Q: The target is a bacterial CsbD family protein, with this sequence: MNWDQIKGSWKQMQGEAKKRWGKLTDDEVTQLEGNRDKLVGSVQEKYGIAREQAEREVDEWAADRG

The starting binder is an antibody Fv, numbered sequentially along each chain: VH: QVQLVQSGAEVKKPGASVKVSCKASGYLFELHIMNWMRQAPGQGLEWMGWIVIDEDTAKYADKFQGRVTFTLDTSISTAYMELSRLRSDDTAVYYCARIIKPGSQPDYWGQGTLVTVSS VL: DVVMTQSPLSLPVTLGQPASISCRSSQSLLDSNGKTYLHWYLQKPGQSPQLLIYKVSNRFSGVPDRFSGSGSGTDFTLKISRVEAEDVGVYYCMQTLQVPYTFGQGTKLEIK

The predicted pose of the binder on its target:
């Protein structure tokens, strides 16, 4: 999926995001509203990784949705 | 810069065991699955199985069941494949490759480890 | 087990010309989720396999757009619109619908 598709389907995608990103709380996932940069920032913070790595993790997850 | 670096080539006698390591970097190791494949000289690719890293649960292809064991050291982001009771037809290049979840494509592969079994 | 059959097994091509590789599975690779679990790899001489195309038609990161994939069900095709010298190697299709995961026999592409 691309990020426009993910953003448009975020209510349906939240369960998959919560399963993948177990360190994020349910409220944190809801507040992302399918925003790529917010998800990257949250993954970066919660998993203690560099932004470039978080971007790869997030983009790989998104690509696997399609 | 996802990278999988495997241990060096090995020469073994029939009946011995071999343990190949695969060290991961550049991604969240415990959120992925590690696959193992092999390729005999001049032959195609053969899937040996996988290990789901956060569950520490392995699935083996039937032909290797009972001879292969997958293990992990998550503290150093490393997966291991051990093959026992080696035969000459186990001579192959062994590869690790990661997947995101069951059914996903192996996207990044290690460089391969040649294991030669000769008498 | 799902048997994957490639054709041709040897593919000599003139530089700059198109190439086409066929892969057939012994059963449909379409899952109930609407996705088809067929992937293509290139193994260049002396290297490990590298992912080209996943789930039929998706190009992996960094793969040139001269590579394209198509097909459905049991019949799949990898196309190279204009073969370059760096495209030499063995091409494999792979299914990940069900374990054991299986590969085609390989198609050796070489420049004639």
């Amino acid at each position: 999926m691309n990020w426009d598709q993910i953003k448009g389907s975020w209510k349906q995608m939240q369960g998959e995001a919560k399963k993948r990103w177990g360190k994020l709380t349910d409220d944190e996932v809801t507040q992302l509203e399918g925003n790529r940069d917010k998800l990257v920032g949250s993954v970066q913070e919660k998993y203690g990784i560099a932004r470039e790595q978080a971007e790869r993790e997030v983009d790989e997850w998104a690509a696997d949705r399609g | 810069q996802v990278q999988l670096v495997q241990s060096g080539a090995e020469v073994k006698k029939p009946g011995a065991s071999v343990k190949v390591s695969c060290k991961a970097s550049g991604y969240l190791f415990e959120l992925h699955i590690m696959n193992w494949m092999r390729q005999a000289p001049g032959q195609g690719l053969e899937w040996m199985g996988w290990i789901v890293i956060d569950e520490d649960t392995a699935k083996y292809a039937d032909k290797f069941q009972g001879r292969v064991t997958f293990t992990l050291d998550t503290s150093i982001s490393t997966a291991y494949m051990e093959l026992s009771r080696l035969r000459s037809d186990d001579t192959a290049v062994y590869y690790c490759a990661r997947i995101i979840k069951p059914g996903s494509q192996p996207d990044y592969w290690g460089q391969g480890t040649l294991v030669t079994v000769s008498s | 087990d799902v048997v994957m059959t490639q054709s041709p097994l040897s593919l000599p091509v003139t530089l700059g010309q198109p190439a086409s590789i066929s892969c057939r599975s012994s059963q449909s690779l379409l899952d109930s989720n609407g996705k088809t679990y067929l992937h293509w790899y290139l193994q260049k001489p002396g290297q490990s396999p590298q992912l080209l195309i996943y789930k039929v038609s998706n190009r992996f990161s960094g793969v040139p757009d001269r590579f394209s994939g198509s097909g459905s069900g049991t019949d799949f095709t990898l196309k190279i619109s204009r073969v370059e010298a760096e495209d030499v190697g063995v091409y494999y299709c792979m299914q990940t619908l069900q374990v054991p995961y299986t590969f085609g026999q390989g198609t050796k592409l070489e420049i004639k």

Where does it sit on the target?

A: Every structure and binding effect described here is inferred by computation, not observed in an experiment. The site is largely helical, with acidic E57, E60 and D64, basic R20, R56 and R65, and hydrophobic W21, Y47 and I49. Heavy-chain CDR-H1 and CDR-H3 make most of the contacts, while two light-chain lysines reach the target's C-terminal end.

Q: What does I to Y at heavy-chain position 100 do?

A: It is predicted to strengthen binding. In CDR-H3, isoleucine lies against the target's E60 and D64. Tyrosine keeps both contacts, adds packing with R20 and W61, and hydrogen-bonds to R20. The larger, polar-tipped ring apparently outweighs a lost salt bridge between light-chain K55 and target D64. This mutant becomes the working design.

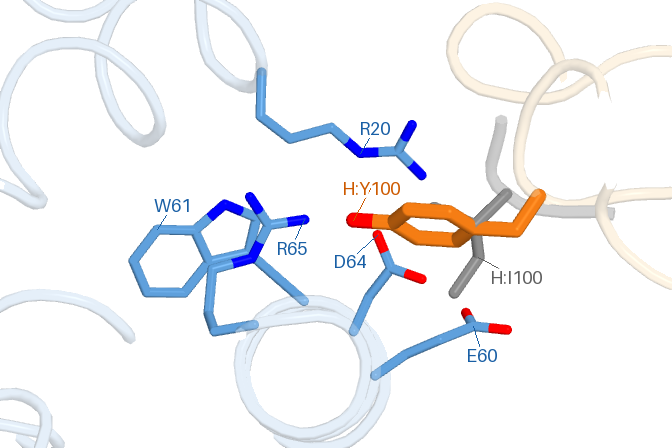
I to Y at heavy-chain position 100, with the old side chain gray, the new one orange, and target R20, E60, W61, D64 and R65 blue. These views use one predicted model apiece and draw its polar contacts as dashes; the discussion ignores those that don't recur across predictions.

Q: And Y to N at heavy-chain position 27?

A: The mutant is predicted to bind far more weakly, so tyrosine stays. This CDR-H1 residue only grazes the target's Q53 and E57, and the mutant cannot be placed reliably. The contacts do not explain the loss; perhaps the ring supports the loop's shape.

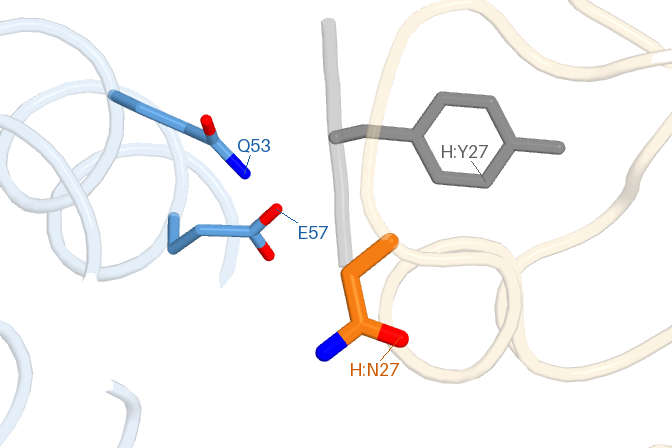
Y to N at heavy-chain position 27, overlaid on the earlier design's pose beside target Q53 and E57.

Q: What about L to Y at heavy-chain position 28?

A: That is predicted to weaken binding greatly, and leucine is retained. In CDR-H1, it nestles against the target's Y47, I49 and E57, with a backbone hydrogen bond to E57. No trustworthy pose emerges with tyrosine, which may be too bulky here.

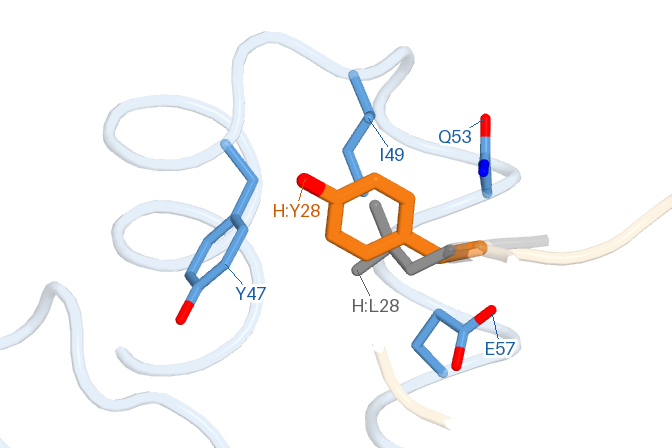
L to Y at heavy-chain position 28, with target Y47, I49, Q53 and E57.

Q: How does D to R at heavy-chain position 107 fare?

A: It is predicted to weaken binding and is dropped. The CDR-H3 aspartate sits near the like-charged target E60. Arginine forms a salt bridge there, and heavy-chain H32 gains a hydrogen bond to target E57. These favorable-looking contacts leave the result unexplained, though a long cation may be costly where heavy-chain R98 already pairs with E60.

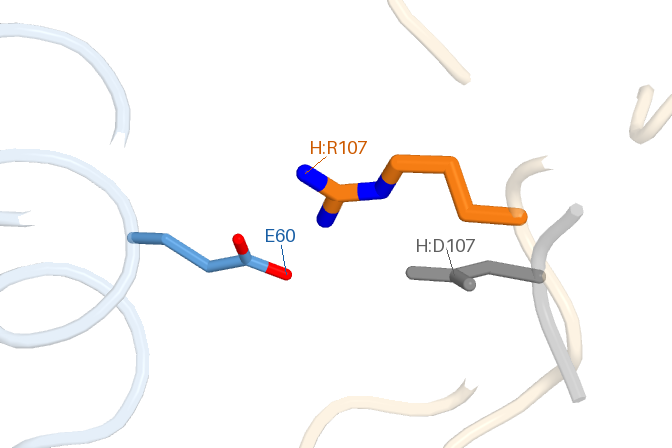
D to R at heavy-chain position 107, with target E60.

Q: What follows from H to Y at heavy-chain position 32?

A: This mutant is predicted to bind more tightly and becomes the working design. Just before the mutation, the CDR-H1 histidine hydrogen-bonds to target E60. Tyrosine hydrogen-bonds to both E57 and E60 and rests against them. Its longer reach seems to suit the acidic pair, although heavy-chain Y100 loses its packing with target W61.

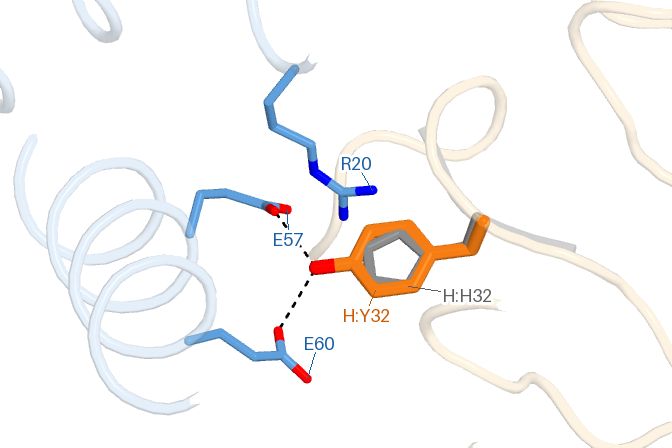
H to Y at heavy-chain position 32, with target R20, E57 and E60.

Q: And K to G at heavy-chain position 101?

A: Binding is predicted to weaken sharply, so lysine remains. This CDR-H3 residue lies against target D64 and forms a salt bridge with it, despite the target's nearby positive R65. Glycine makes no lasting contact. Heavy-chain Y100 regains target W61, but heavy-chain Y32 loses packing with target E60. Losing the charge pair probably matters, and glycine may also loosen the loop.

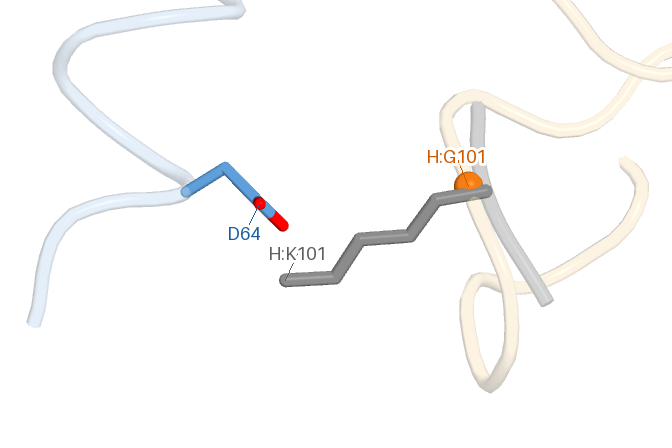
K to G at heavy-chain position 101, with target D64.

Q: What happens with Y to H at heavy-chain position 100?

A: The mutant is predicted to bind much more weakly and is set aside. Histidine still touches target E60 and D64 and hydrogen-bonds to R20, adding a backbone bond, but lacks tyrosine's packing against R20. Heavy-chain Y32 also loses packing with target E60. Heavy-chain S104 gains a hydrogen bond to target D64, and light-chain K35 meets target G66, yet these gains apparently cannot replace the larger ring's fit.

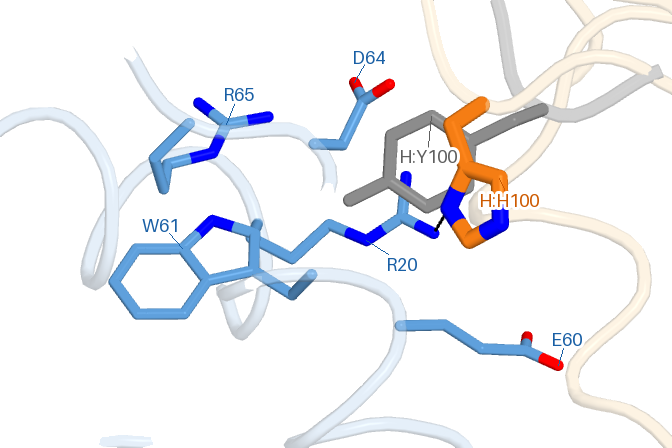
Y to H at heavy-chain position 100, with target R20, E60, W61, D64 and R65.

Q: What about K to T at light-chain position 35?

A: It is predicted to weaken binding, and the working design keeps lysine. By now this CDR-L1 residue only brushes the target's D64 and G66, while threonine holds no stable contact. Lysine's reach and charge may help near D64 even without a firm bond.

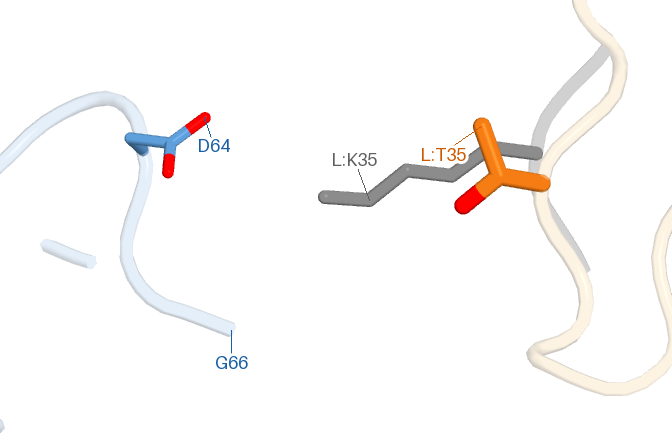
K to T at light-chain position 35, with target D64 and G66.

Q: How does S to R at heavy-chain position 104 turn out?

A: The mutation is predicted to strengthen binding and is carried forward. In the working design, this CDR-H3 serine has no persistent contact, whereas arginine forms a salt bridge with target D64, the likely source of the gain. Heavy-chain Y100 also recovers target W61, while heavy-chain K101 loses its packing with D64 but keeps its salt bridge.

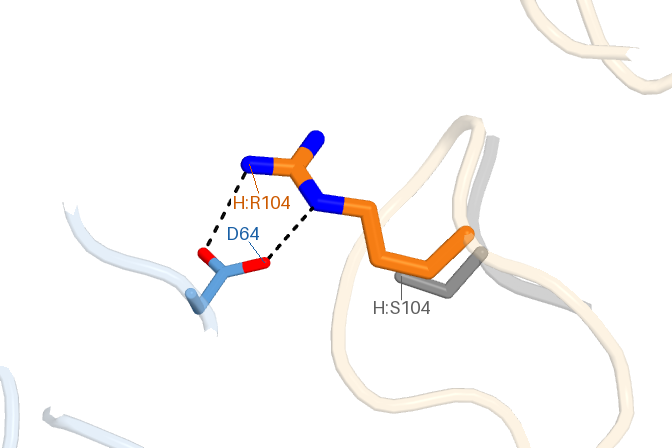
S to R at heavy-chain position 104, with target D64.

Q: On this background, what does L to Y at heavy-chain position 28 do?

A: Again the mutant is predicted to bind far more weakly, and leucine stays. Tyrosine keeps the contacts with target Y47 and I49 and the backbone bond to E57, but no longer packs against E57. Heavy-chain G26 loses its backbone hydrogen bond to target R56, while heavy-chain Y100 gains one to target R20. This suggests the ring pushes CDR-H1 out of place.

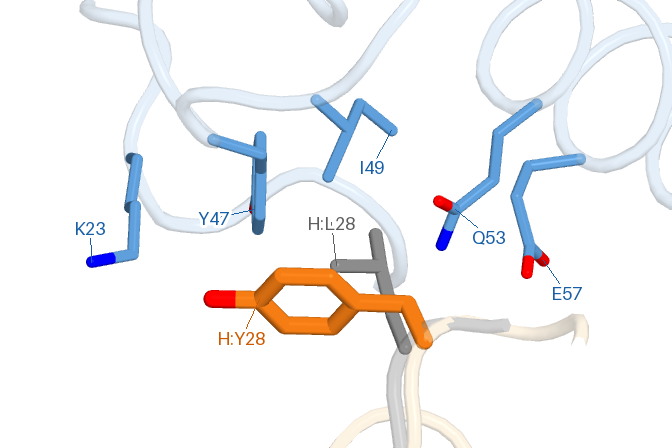
L to Y at heavy-chain position 28, with target K23, Y47, I49, Q53 and E57.

Q: And L to E at heavy-chain position 31?

A: That is predicted to weaken binding severely, so it is not kept. The CDR-H1 leucine leans on target R20 and makes a backbone hydrogen bond to it. Glutamate could in principle pair with arginine, but the mutant has no dependable pose. A nonpolar surface may suit this spot better than a charge.

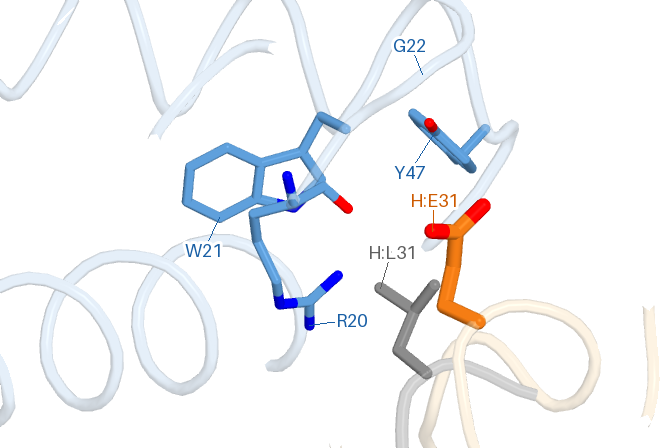
L to E at heavy-chain position 31, with target R20, W21, G22 and Y47.

Q: What does D to N at heavy-chain position 107 do?

A: The mutant is predicted to bind more tightly and takes over as the working design. Asparagine replaces the like-charge encounter with target E60 by a hydrogen bond, at nearly the same size. Since arginine also removes the repulsion but fares worse than aspartate, a compact, neutral side chain seems to be what fits.

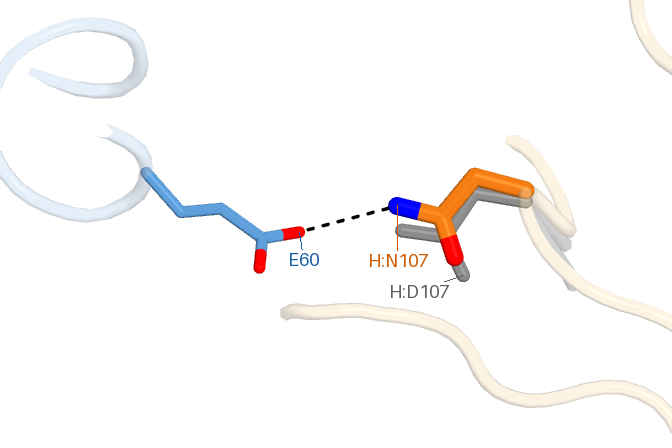
D to N at heavy-chain position 107, with target E60.

Q: What about D to K at heavy-chain position 54?

A: Predicted binding is about the same, so aspartate stays. It has no steady partner on the target, and lysine only skims the target's K19 and R20. This CDR-H2 position is probably too peripheral for the charge reversal to matter.

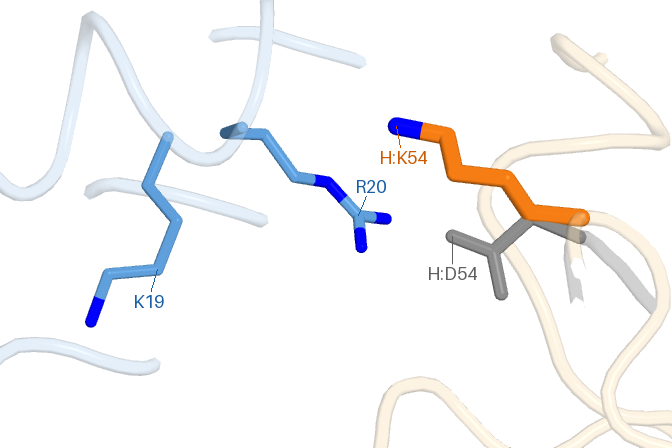
D to K at heavy-chain position 54, with target K19 and R20.

Q: How does L to V at heavy-chain position 28 fare?

A: The mutation is predicted to weaken binding, so the working design keeps leucine. Valine still rests against the target's Y47, I49 and E57 and holds the backbone hydrogen bond to E57, but heavy-chain L31 loses its packing with target R20. The shorter, branched side chain may shift CDR-H1 to reach the same patch. With the bulkier tyrosine also disfavored, leucine's intermediate size appears to suit this spot.

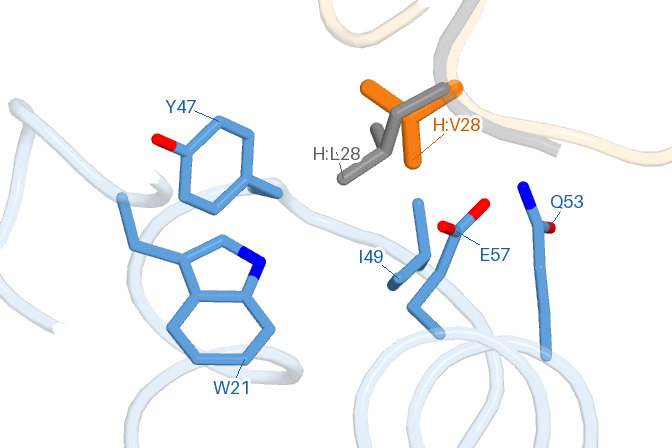
L to V at heavy-chain position 28, with target W21, Y47, I49, Q53 and E57.

Q: And Y to L at light-chain position 37?

A: It is predicted to leave binding essentially unchanged and is not adopted. Neither side chain at this CDR-L1 position engages the target consistently, which fits that result.

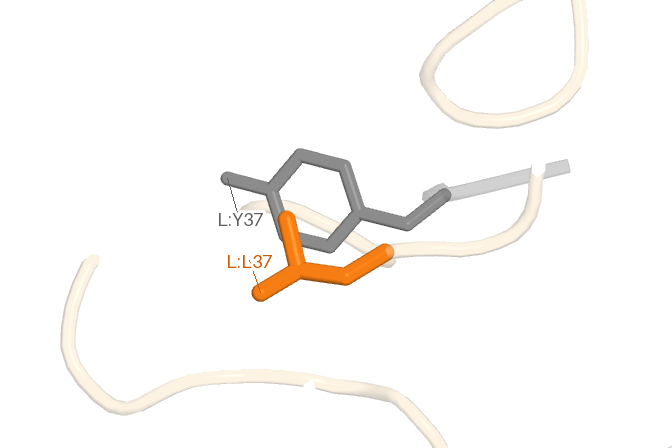
Y to L at light-chain position 37, with no target residue close enough to draw.

Q: Which design comes out best overall?

A: It carries four heavy-chain mutations: H to Y at position 32, I to Y at position 100, S to R at position 104 and D to N at position 107. It is predicted to bind far more tightly than the start, with a confidently modelled interface.

Its sequence is: VH: QVQLVQSGAEVKKPGASVKVSCKASGYLFELYIMNWMRQAPGQGLEWMGWIVIDEDTAKYADKFQGRVTFTLDTSISTAYMELSRLRSDDTAVYYCARIYKPGRQPNYWGQGTLVTVSS VL: DVVMTQSPLSLPVTLGQPASISCRSSQSLLDSNGKTYLHWYLQKPGQSPQLLIYKVSNRFSGVPDRFSGSGSGTDFTLKISRVEAEDVGVYYCMQTLQVPYTFGQGTKLEIK

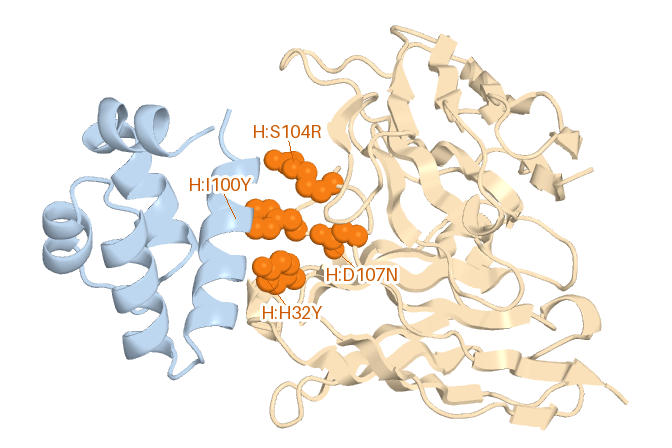
The whole final complex, with the target pale blue, the binder pale orange and side chains that differ from the start as orange spheres.

Q: What does this target want from a binder?

A: The predictions favor a mix of aromatic packing and well-placed charge along its acidic helix. Heavy-chain Y32 covers target E57 and E60 and hydrogen-bonds to both, while heavy-chain Y100 spans target R20, E60, W61 and D64. Heavy-chain K101 and R104 pair with target D64, and heavy-chain R98 with target E60, where a compact amide at heavy-chain position 107 adds a hydrogen bond.

They also favor keeping heavy-chain Y27, L28 and L31, plus light-chain K35. Leucine at heavy-chain position 28 seems well sized for the target's Y47 and I49 patch.

The choices they disfavor are, on the heavy chain, asparagine at 27, tyrosine or valine at 28, glutamate at 31, histidine at 100, glycine at 101 and aspartate or arginine at 107, along with threonine at light-chain position 35. An added salt bridge or hydrogen bond does not by itself ensure tighter predicted binding; the side chain apparently has to fit as well.